# Mutating an antibody Fv against ferredoxin

The target is ferredoxin: MKVTLIPERCIACGLCQTYSDLFDYHDNGIVKFYQDDQLLAKEVESQPEILEAIKNCPTRALLKD

The starting Fv, with VH and VL each numbered sequentially: VH: EVKLQESGPGLVAPSQSLSITCTVSGFSLTKYAVNWVRQPPGKGLEWLGMIRLRGTTLYNSALKSRLSISKDNSKSQVFLKMNSLQTDDTARYYCARDGHKDRPNAMDYWGQGTSVTVSS VL: DIELTQSPASLAVSLGQRATISCRASKSIELNGIKLLFWYQQKPGQPPKLLIYLASKRASGVPDRFWGSGSGTDFTLNIHPVEEEDAATYYCQHRWGYNRTFGAGTKLEIK

All structures and binding effects here are computed predictions, and none come from measurements.

## VH R52->Y

VH R52, in CDR-H2, rests against target Y25. On the matter of R52->Y, predicted binding is essentially unaffected. The tyrosine keeps that contact and adds target G14, while VH L58 meets target N28. The arginine's charge seems dispensable, but the extra contact brings no clear gain, so the starting design stays.

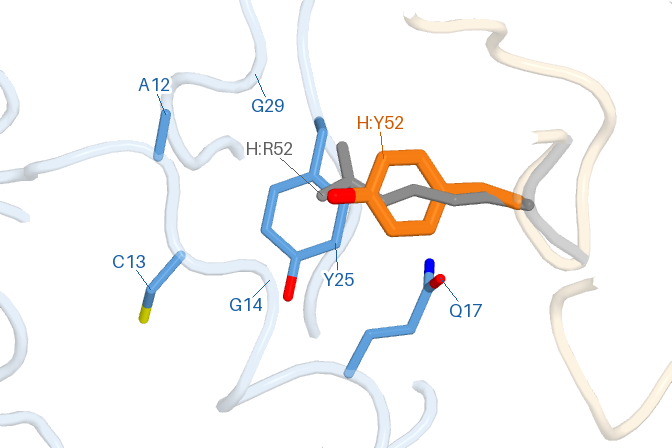
VH R52->Y near target G14 and Y25, with the old side chain gray, the new one orange and target residues blue. In every panel, a dashed line is a polar contact in that particular model; the text counts only contacts that most of the models share.

## VL L31->G

VL L31, in CDR-L1, lies against target P58 and T59. Against the target, L31->G makes for a far better predicted binder. Glycine only grazes target P58, but neighboring VL N32 gains hydrogen bonds to the target backbone at K55 and C57, and a backbone-to-backbone bond with P58. Removing the side chain probably lets the loop settle closer. This candidate becomes the best design so far.

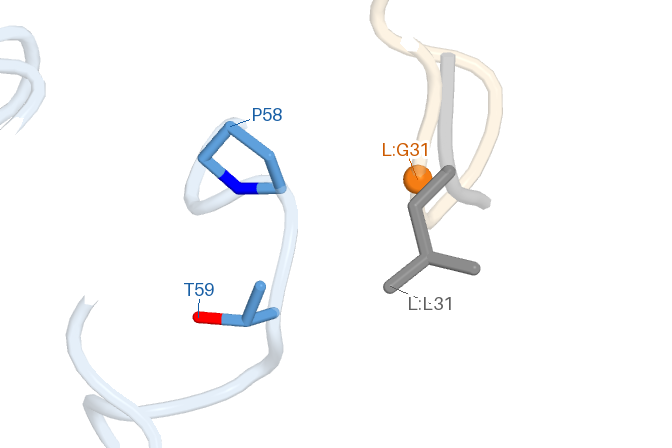
VL L31->G beside target P58 and T59.

## VH L58->D + VL I34->E

VH L58 brushes target D27, N28 and G29, while VL I34 sits against target N56 and P58. Now, when it comes to L58->D + I34->E, modelled binding gets far worse. The aspartate finds no lasting partner, the glutamate keeps only target P58, and contacts with target Y19, F23 and K55 are lost elsewhere. Acid near target D27 and charge against a proline ring could both be costly. The pair is dropped.

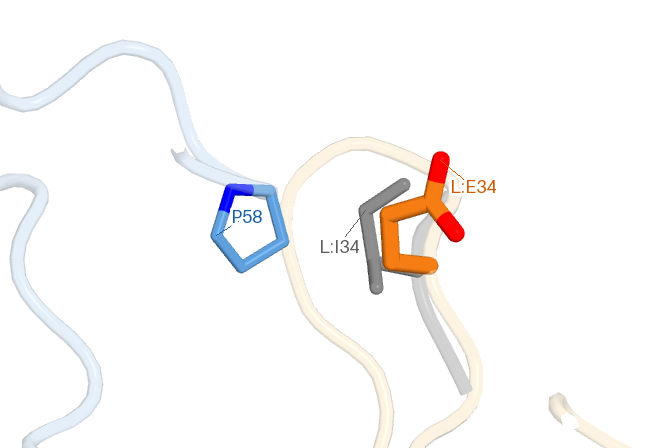
VL I34->E beside target P58, with the old binder laid onto the new pose.

## VL I34->H

This candidate changes only VL I34, which contacts target N56 and P58. The predicted binding verdict for I34->H: worsened. Histidine hydrogen-bonds to target N56 but gives up P58, and VH N105 loses target L15. Nonpolar contact with the proline appears to be worth more than the new bond, so isoleucine stays.

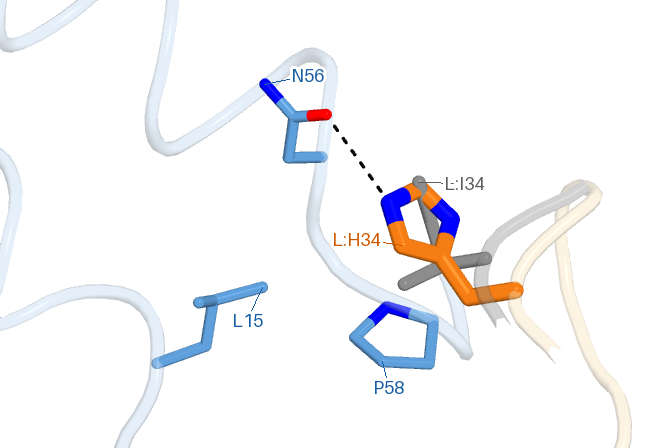
VL I34->H among target L15, N56 and P58.

## VH L53->K + VL Y98->A

VH L53 leans on target Q17, and VL Y98 by now only skims target I11, A12 and N28. If L53->K + Y98->A is tested, it is expected to come out ahead of the best design so far. Lysine keeps target Q17 and adds a salt bridge to target D21, while alanine makes the same faint contacts as tyrosine. The salt bridge is a plausible cause, though neither mutation is tried alone. Both are carried forward.

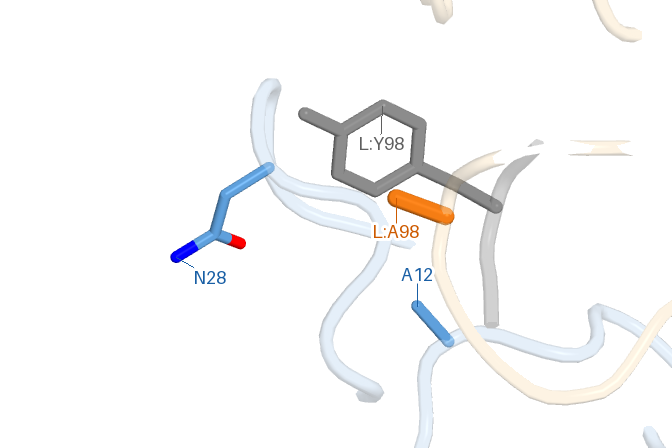
VL Y98->A near target A12 and N28.

## VL G97->L

VL G97, in CDR-L3, forms a backbone-to-backbone hydrogen bond with target I11. Per the model, G97->L probably does not alter affinity. Leucine replaces the bond with side-chain contact on the same isoleucine. Elsewhere, VH L58 gains target N28 and VH R54 loses its bond to target F23. The exchanges seem to cancel, and glycine stays.

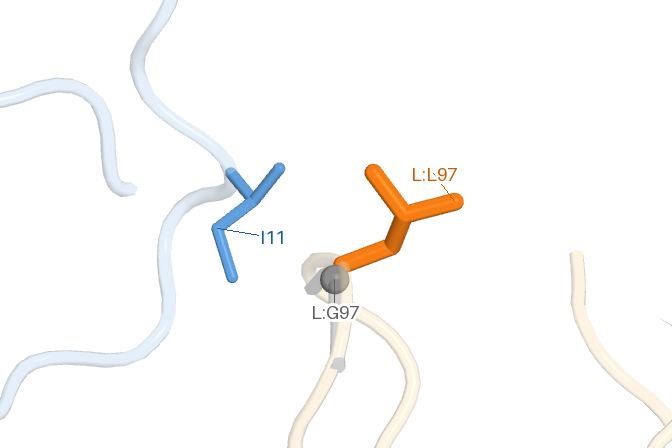
VL G97->L beside target I11.

## VL G97->S + VL R100->Q

VL G97 bonds to target I11, and VL R100 hydrogen-bonds to the backbone of target A12 and C13. On the matter of G97->S + R100->Q, computed binding is about the same. Serine only brushes target I11 and A12, and glutamine has no persistent contact. The contacts do not explain why these losses cost so little. Neither mutation is kept.

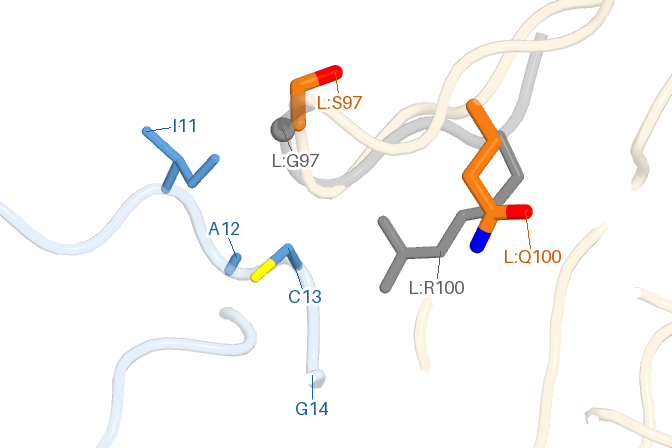
VL G97->S + VL R100->Q along target I11, A12, C13 and G14.

## VH R54->Y

VH R54 hydrogen-bonds to the backbone of target D21 and F23, forms a salt bridge with D21, and lies against target D24 and Y34. Against the target, R54->Y makes for a better binder in the prediction. Tyrosine keeps the backbone bond to target D21 and the contacts with D24 and Y34. VH T56 regains a backbone bond to target Y25, and VH P104 regains target Y19. With VH K53 already pairing with target D21, the arginine's charge may be redundant. Tyrosine is carried forward.

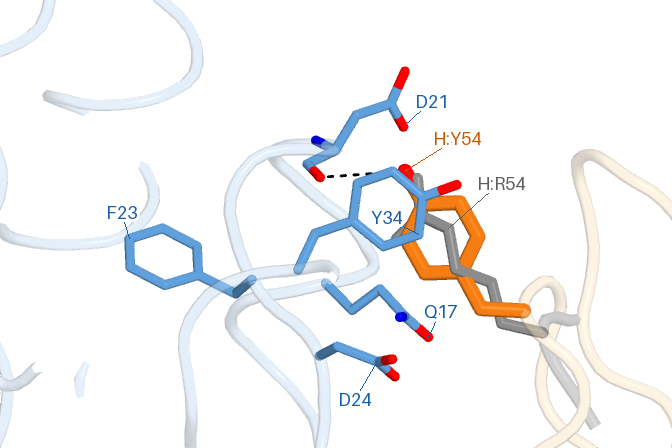
VH R54->Y among target D21, F23, D24 and Y34.

## VH T56->D + VL G31->S

VH T56 hydrogen-bonds to the backbone of target Y25, and VL G31 just reaches target P58. Now, when it comes to T56->D + G31->S, predicted binding gets much worse. Aspartate loses the bond and sits close to the like charge of target D24. Serine bonds to target P58, but VL N32 loses target K55 and C57. Charge repulsion and a displaced CDR-L1 may both contribute, and the pair is discarded.

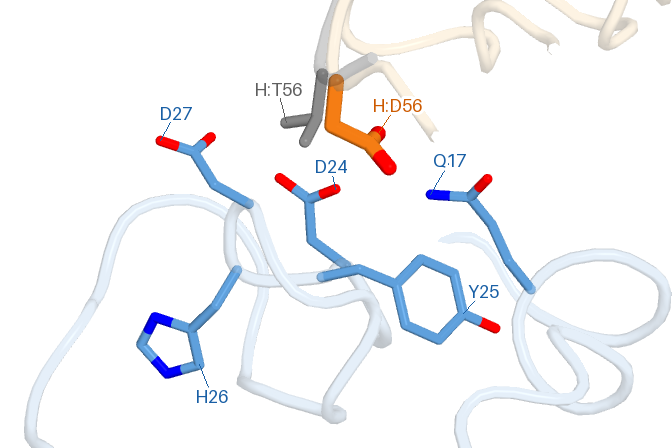
VH T56->D near target D24, Y25 and H26.

## VH T56->Y

Here VH T56, with its bond to the target Y25 backbone, changes alone. The computed binding verdict for T56->Y: worsened. Tyrosine spreads across target D24, Y25 and H26 but lacks the bond, and VH P104 loses target T18. Both replacements for threonine forfeit that bond, suggesting that a small hydroxyl side chain suits this strand. Threonine stays.

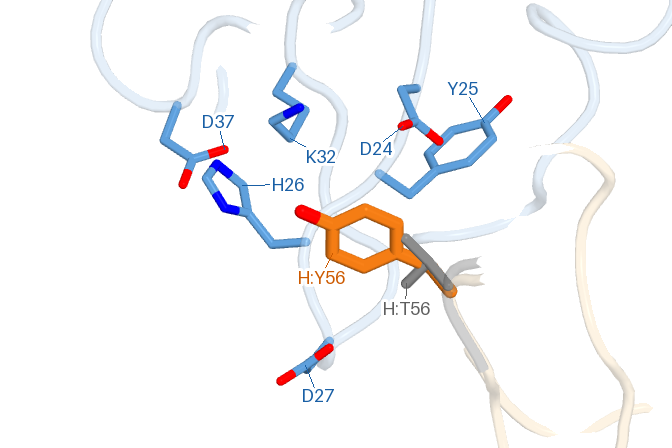
VH T56->Y along target D24, Y25 and H26.

## VL N32->R

VL N32 hydrogen-bonds to target R60 and to the target backbone at K55, C57 and P58. If N32->R is tested, it is predicted to come out level with the best design so far. Arginine keeps the bonds to target K55 and C57, loses the others, and brings positive charge near target R60. The retained bonds may be the ones that matter most. Asparagine stays.

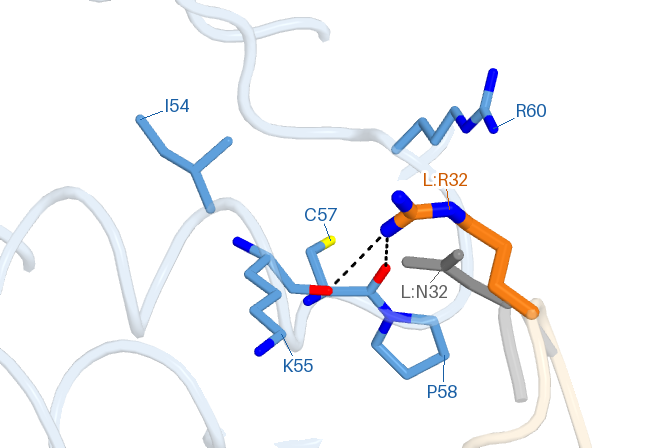
VL N32->R among target K55, C57, P58 and R60.

## VH L58->K + VH K101->N

VH L58 lightly contacts target D27, N28 and G29. VH K101, in CDR-H3, bonds backbone to backbone with target T18 and rests on target Y19. Per the model, L58->K + K101->N probably lowers affinity. Both new residues keep the old contacts, but VH T56 loses its bond to target Y25 and VH P104 loses target T18. The cost may be indirect and cannot be assigned to either mutation. Both are dropped.

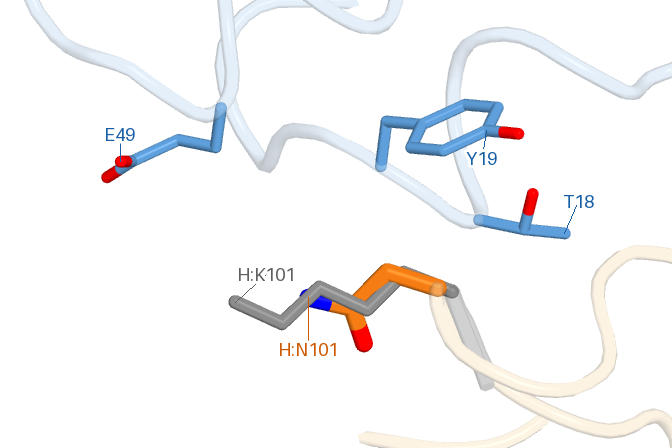
VH K101->N near target T18, Y19 and E49.

## VH R52->Y + VH H100->G

VH R52 still lies against target Y25, and VH H100 grazes target T18. On the matter of R52->Y + H100->G, predicted binding improves. Tyrosine again adds target G14, and glycine remains marginal. VL R95 gains a bond to the target C13 backbone and VH T56 settles against target Y25, while CDR-H3 loses contacts with target L15 and T18.

Since R52->Y alone was neutral, glycine may help by letting CDR-H3 rearrange. That earlier comparison used a different background, however, so the credit stays with the pair, and both are carried forward.

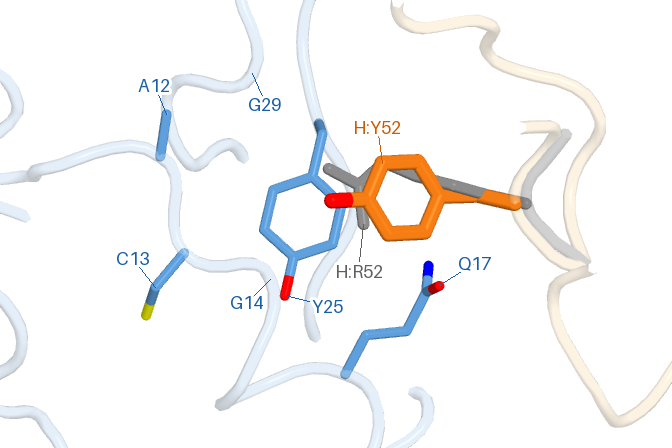
VH R52->Y near target C13, G14, Q17 and Y25.

## VH Y52->N

VH Y52 now covers target G14 and Y25. Against the target, Y52->N makes for a roughly unchanged binder in the model. Asparagine instead hydrogen-bonds to target Q17 and D24, and VH T56 switches its bond from target Y25 to D24. Polar bonds apparently can substitute for the ring's contacts. Tyrosine stays.

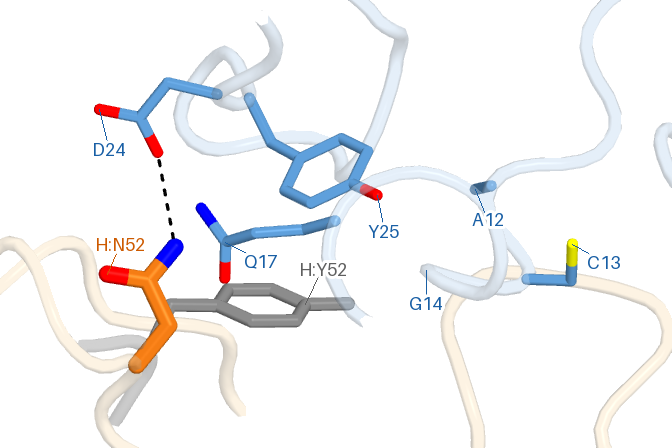
VH Y52->N among target G14, Q17, D24 and Y25.

## VH Y52->L + VL L36->Y

VH Y52 contacts target G14 and Y25, and VL L36 sits against target C13 and P58. Now, when it comes to Y52->L + L36->Y, computed binding gets far worse. Leucine keeps only target Y25, while the new tyrosine extends to target I11 and L15 as well. Because VH position 52 tolerates quite different residues, crowding at VL position 36 is the likelier cause, though it is not isolated. The pair is dropped.

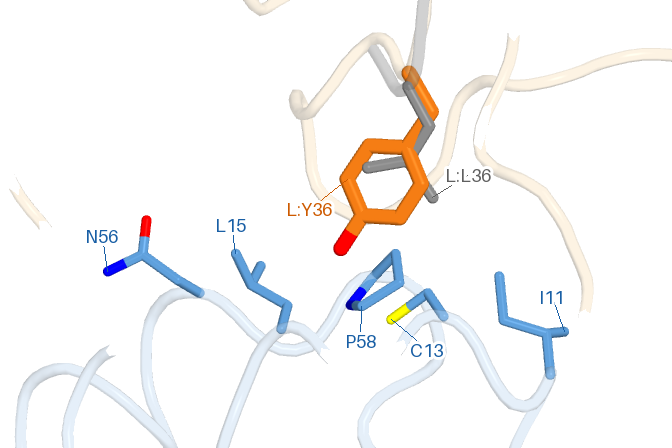
VL L36->Y among target I11, C13, L15 and P58.

## VH K101->H

At this stage VH K101 touches only target Y19. The predicted binding verdict for K101->H: steady. Histidine keeps that contact and restores the backbone bond to target T18, while VH P104 regains target L15 and T18. These contacts yield no clear benefit, suggesting some latitude along this helix. Lysine stays.

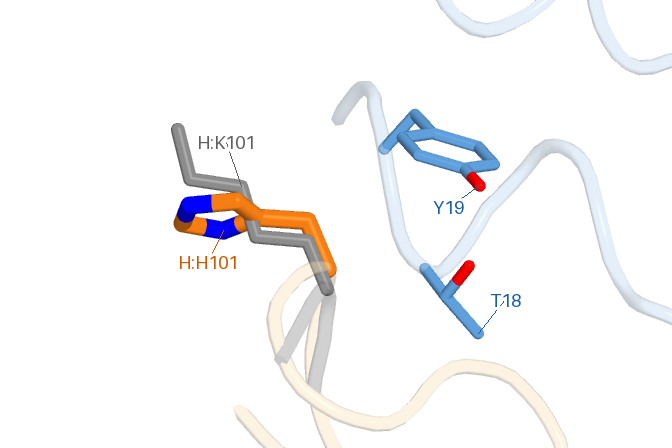
VH K101->H beside target T18 and Y19.

## VH Y54->R + VH N105->G

VH Y54 contacts target Q17, D24 and Y34 and bonds to the D21 backbone. VH N105 bonds to the target C13 backbone and touches target L15. If Y54->R + N105->G is tested, it is expected to come out level with the best design so far. Arginine recovers its salt bridge with target D21 but leaves Q17, and glycine only skims target L15. Tyrosine's earlier advantage may depend on context or be offset by the glycine. Neither mutation is kept.

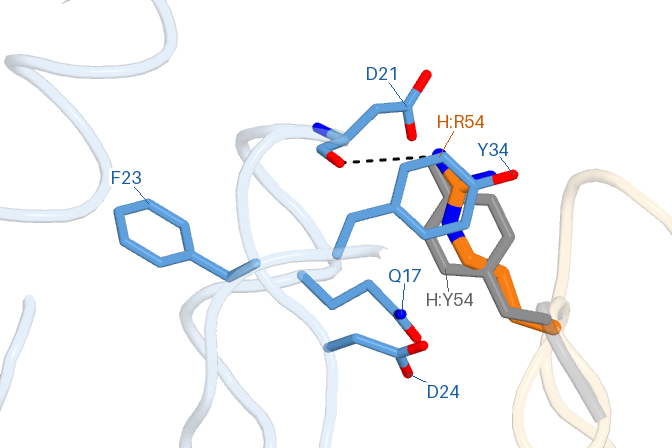
VH Y54->R among target Q17, D21, D24 and Y34.

## VH N105->G + VL G97->S

VH N105 and VL G97 hydrogen-bond to the target backbone at C13 and I11, respectively. Per the model, N105->G + G97->S probably leaves affinity about where it is. Both bonds disappear, while VL L36 picks up target L15. Each mutation has now appeared in two neutral pairs, so neither bond looks essential. The design stays as it is.

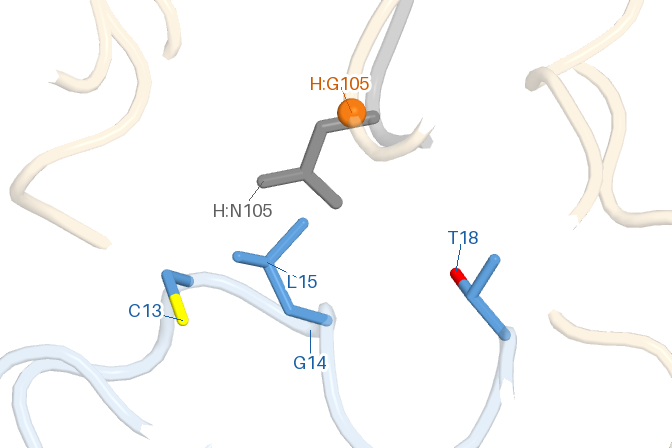
VH N105->G near target C13, G14, L15 and T18.

## The overall best design

The best design carries VH R52->Y + L53->K + R54->Y + H100->G and VL L31->G + Y98->A. It is predicted to bind far better than the start, with a confidently modelled interface.

Its sequence is: VH: EVKLQESGPGLVAPSQSLSITCTVSGFSLTKYAVNWVRQPPGKGLEWLGMIYKYGTTLYNSALKSRLSISKDNSKSQVFLKMNSLQTDDTARYYCARDGGKDRPNAMDYWGQGTSVTVSS VL: DIELTQSPASLAVSLGQRATISCRASKSIEGNGIKLLFWYQQKPGQPPKLLIYLASKRASGVPDRFWGSGSGTDFTLNIHPVEEEDAATYYCQHRWGANRTFGAGTKLEIK

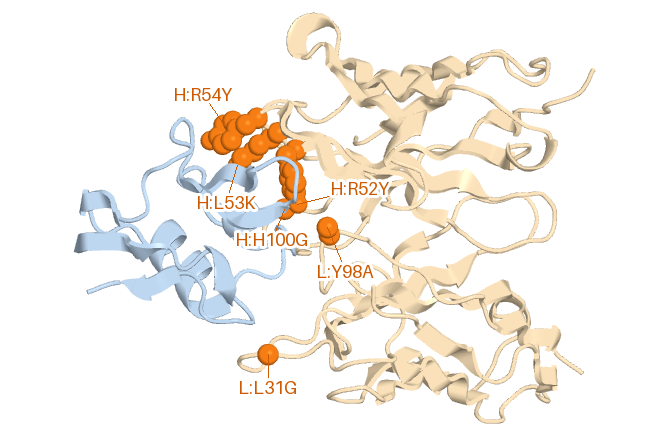
The final complex, with the target pale blue, the binder pale orange and side chains that differ from the start as orange spheres.

## What ferredoxin wants from a binder

Around target K55 to R60, the predictions favor a close-fitting CDR-L1. That means glycine at VL 31, a hydrogen-bond donor such as asparagine or arginine at VL 32, and moderately sized nonpolar residues at VL 34 and 36 against target P58.

Along target D21 to Y25, they favor threonine at VH 56 for its backbone bond and, in at least one context, tyrosine at VH 54. Lysine at VH 53, facing target D21, and glycine at VH 100 each arrive in a favored pair. VH 52 accepts tyrosine or asparagine, and VL 97, VL 100 and VH 105 appear forgiving.

The predictions disfavor histidine at VL 34 and tyrosine at VH 56. With less certainty, because these come in pairs, they also disfavor acids near target D24, D27 or P58, charge at VH 58, serine at VL 31 and a bulky ring at VL 36. Added contact alone is a poor guide, since the largest predicted gain comes from removing a side chain.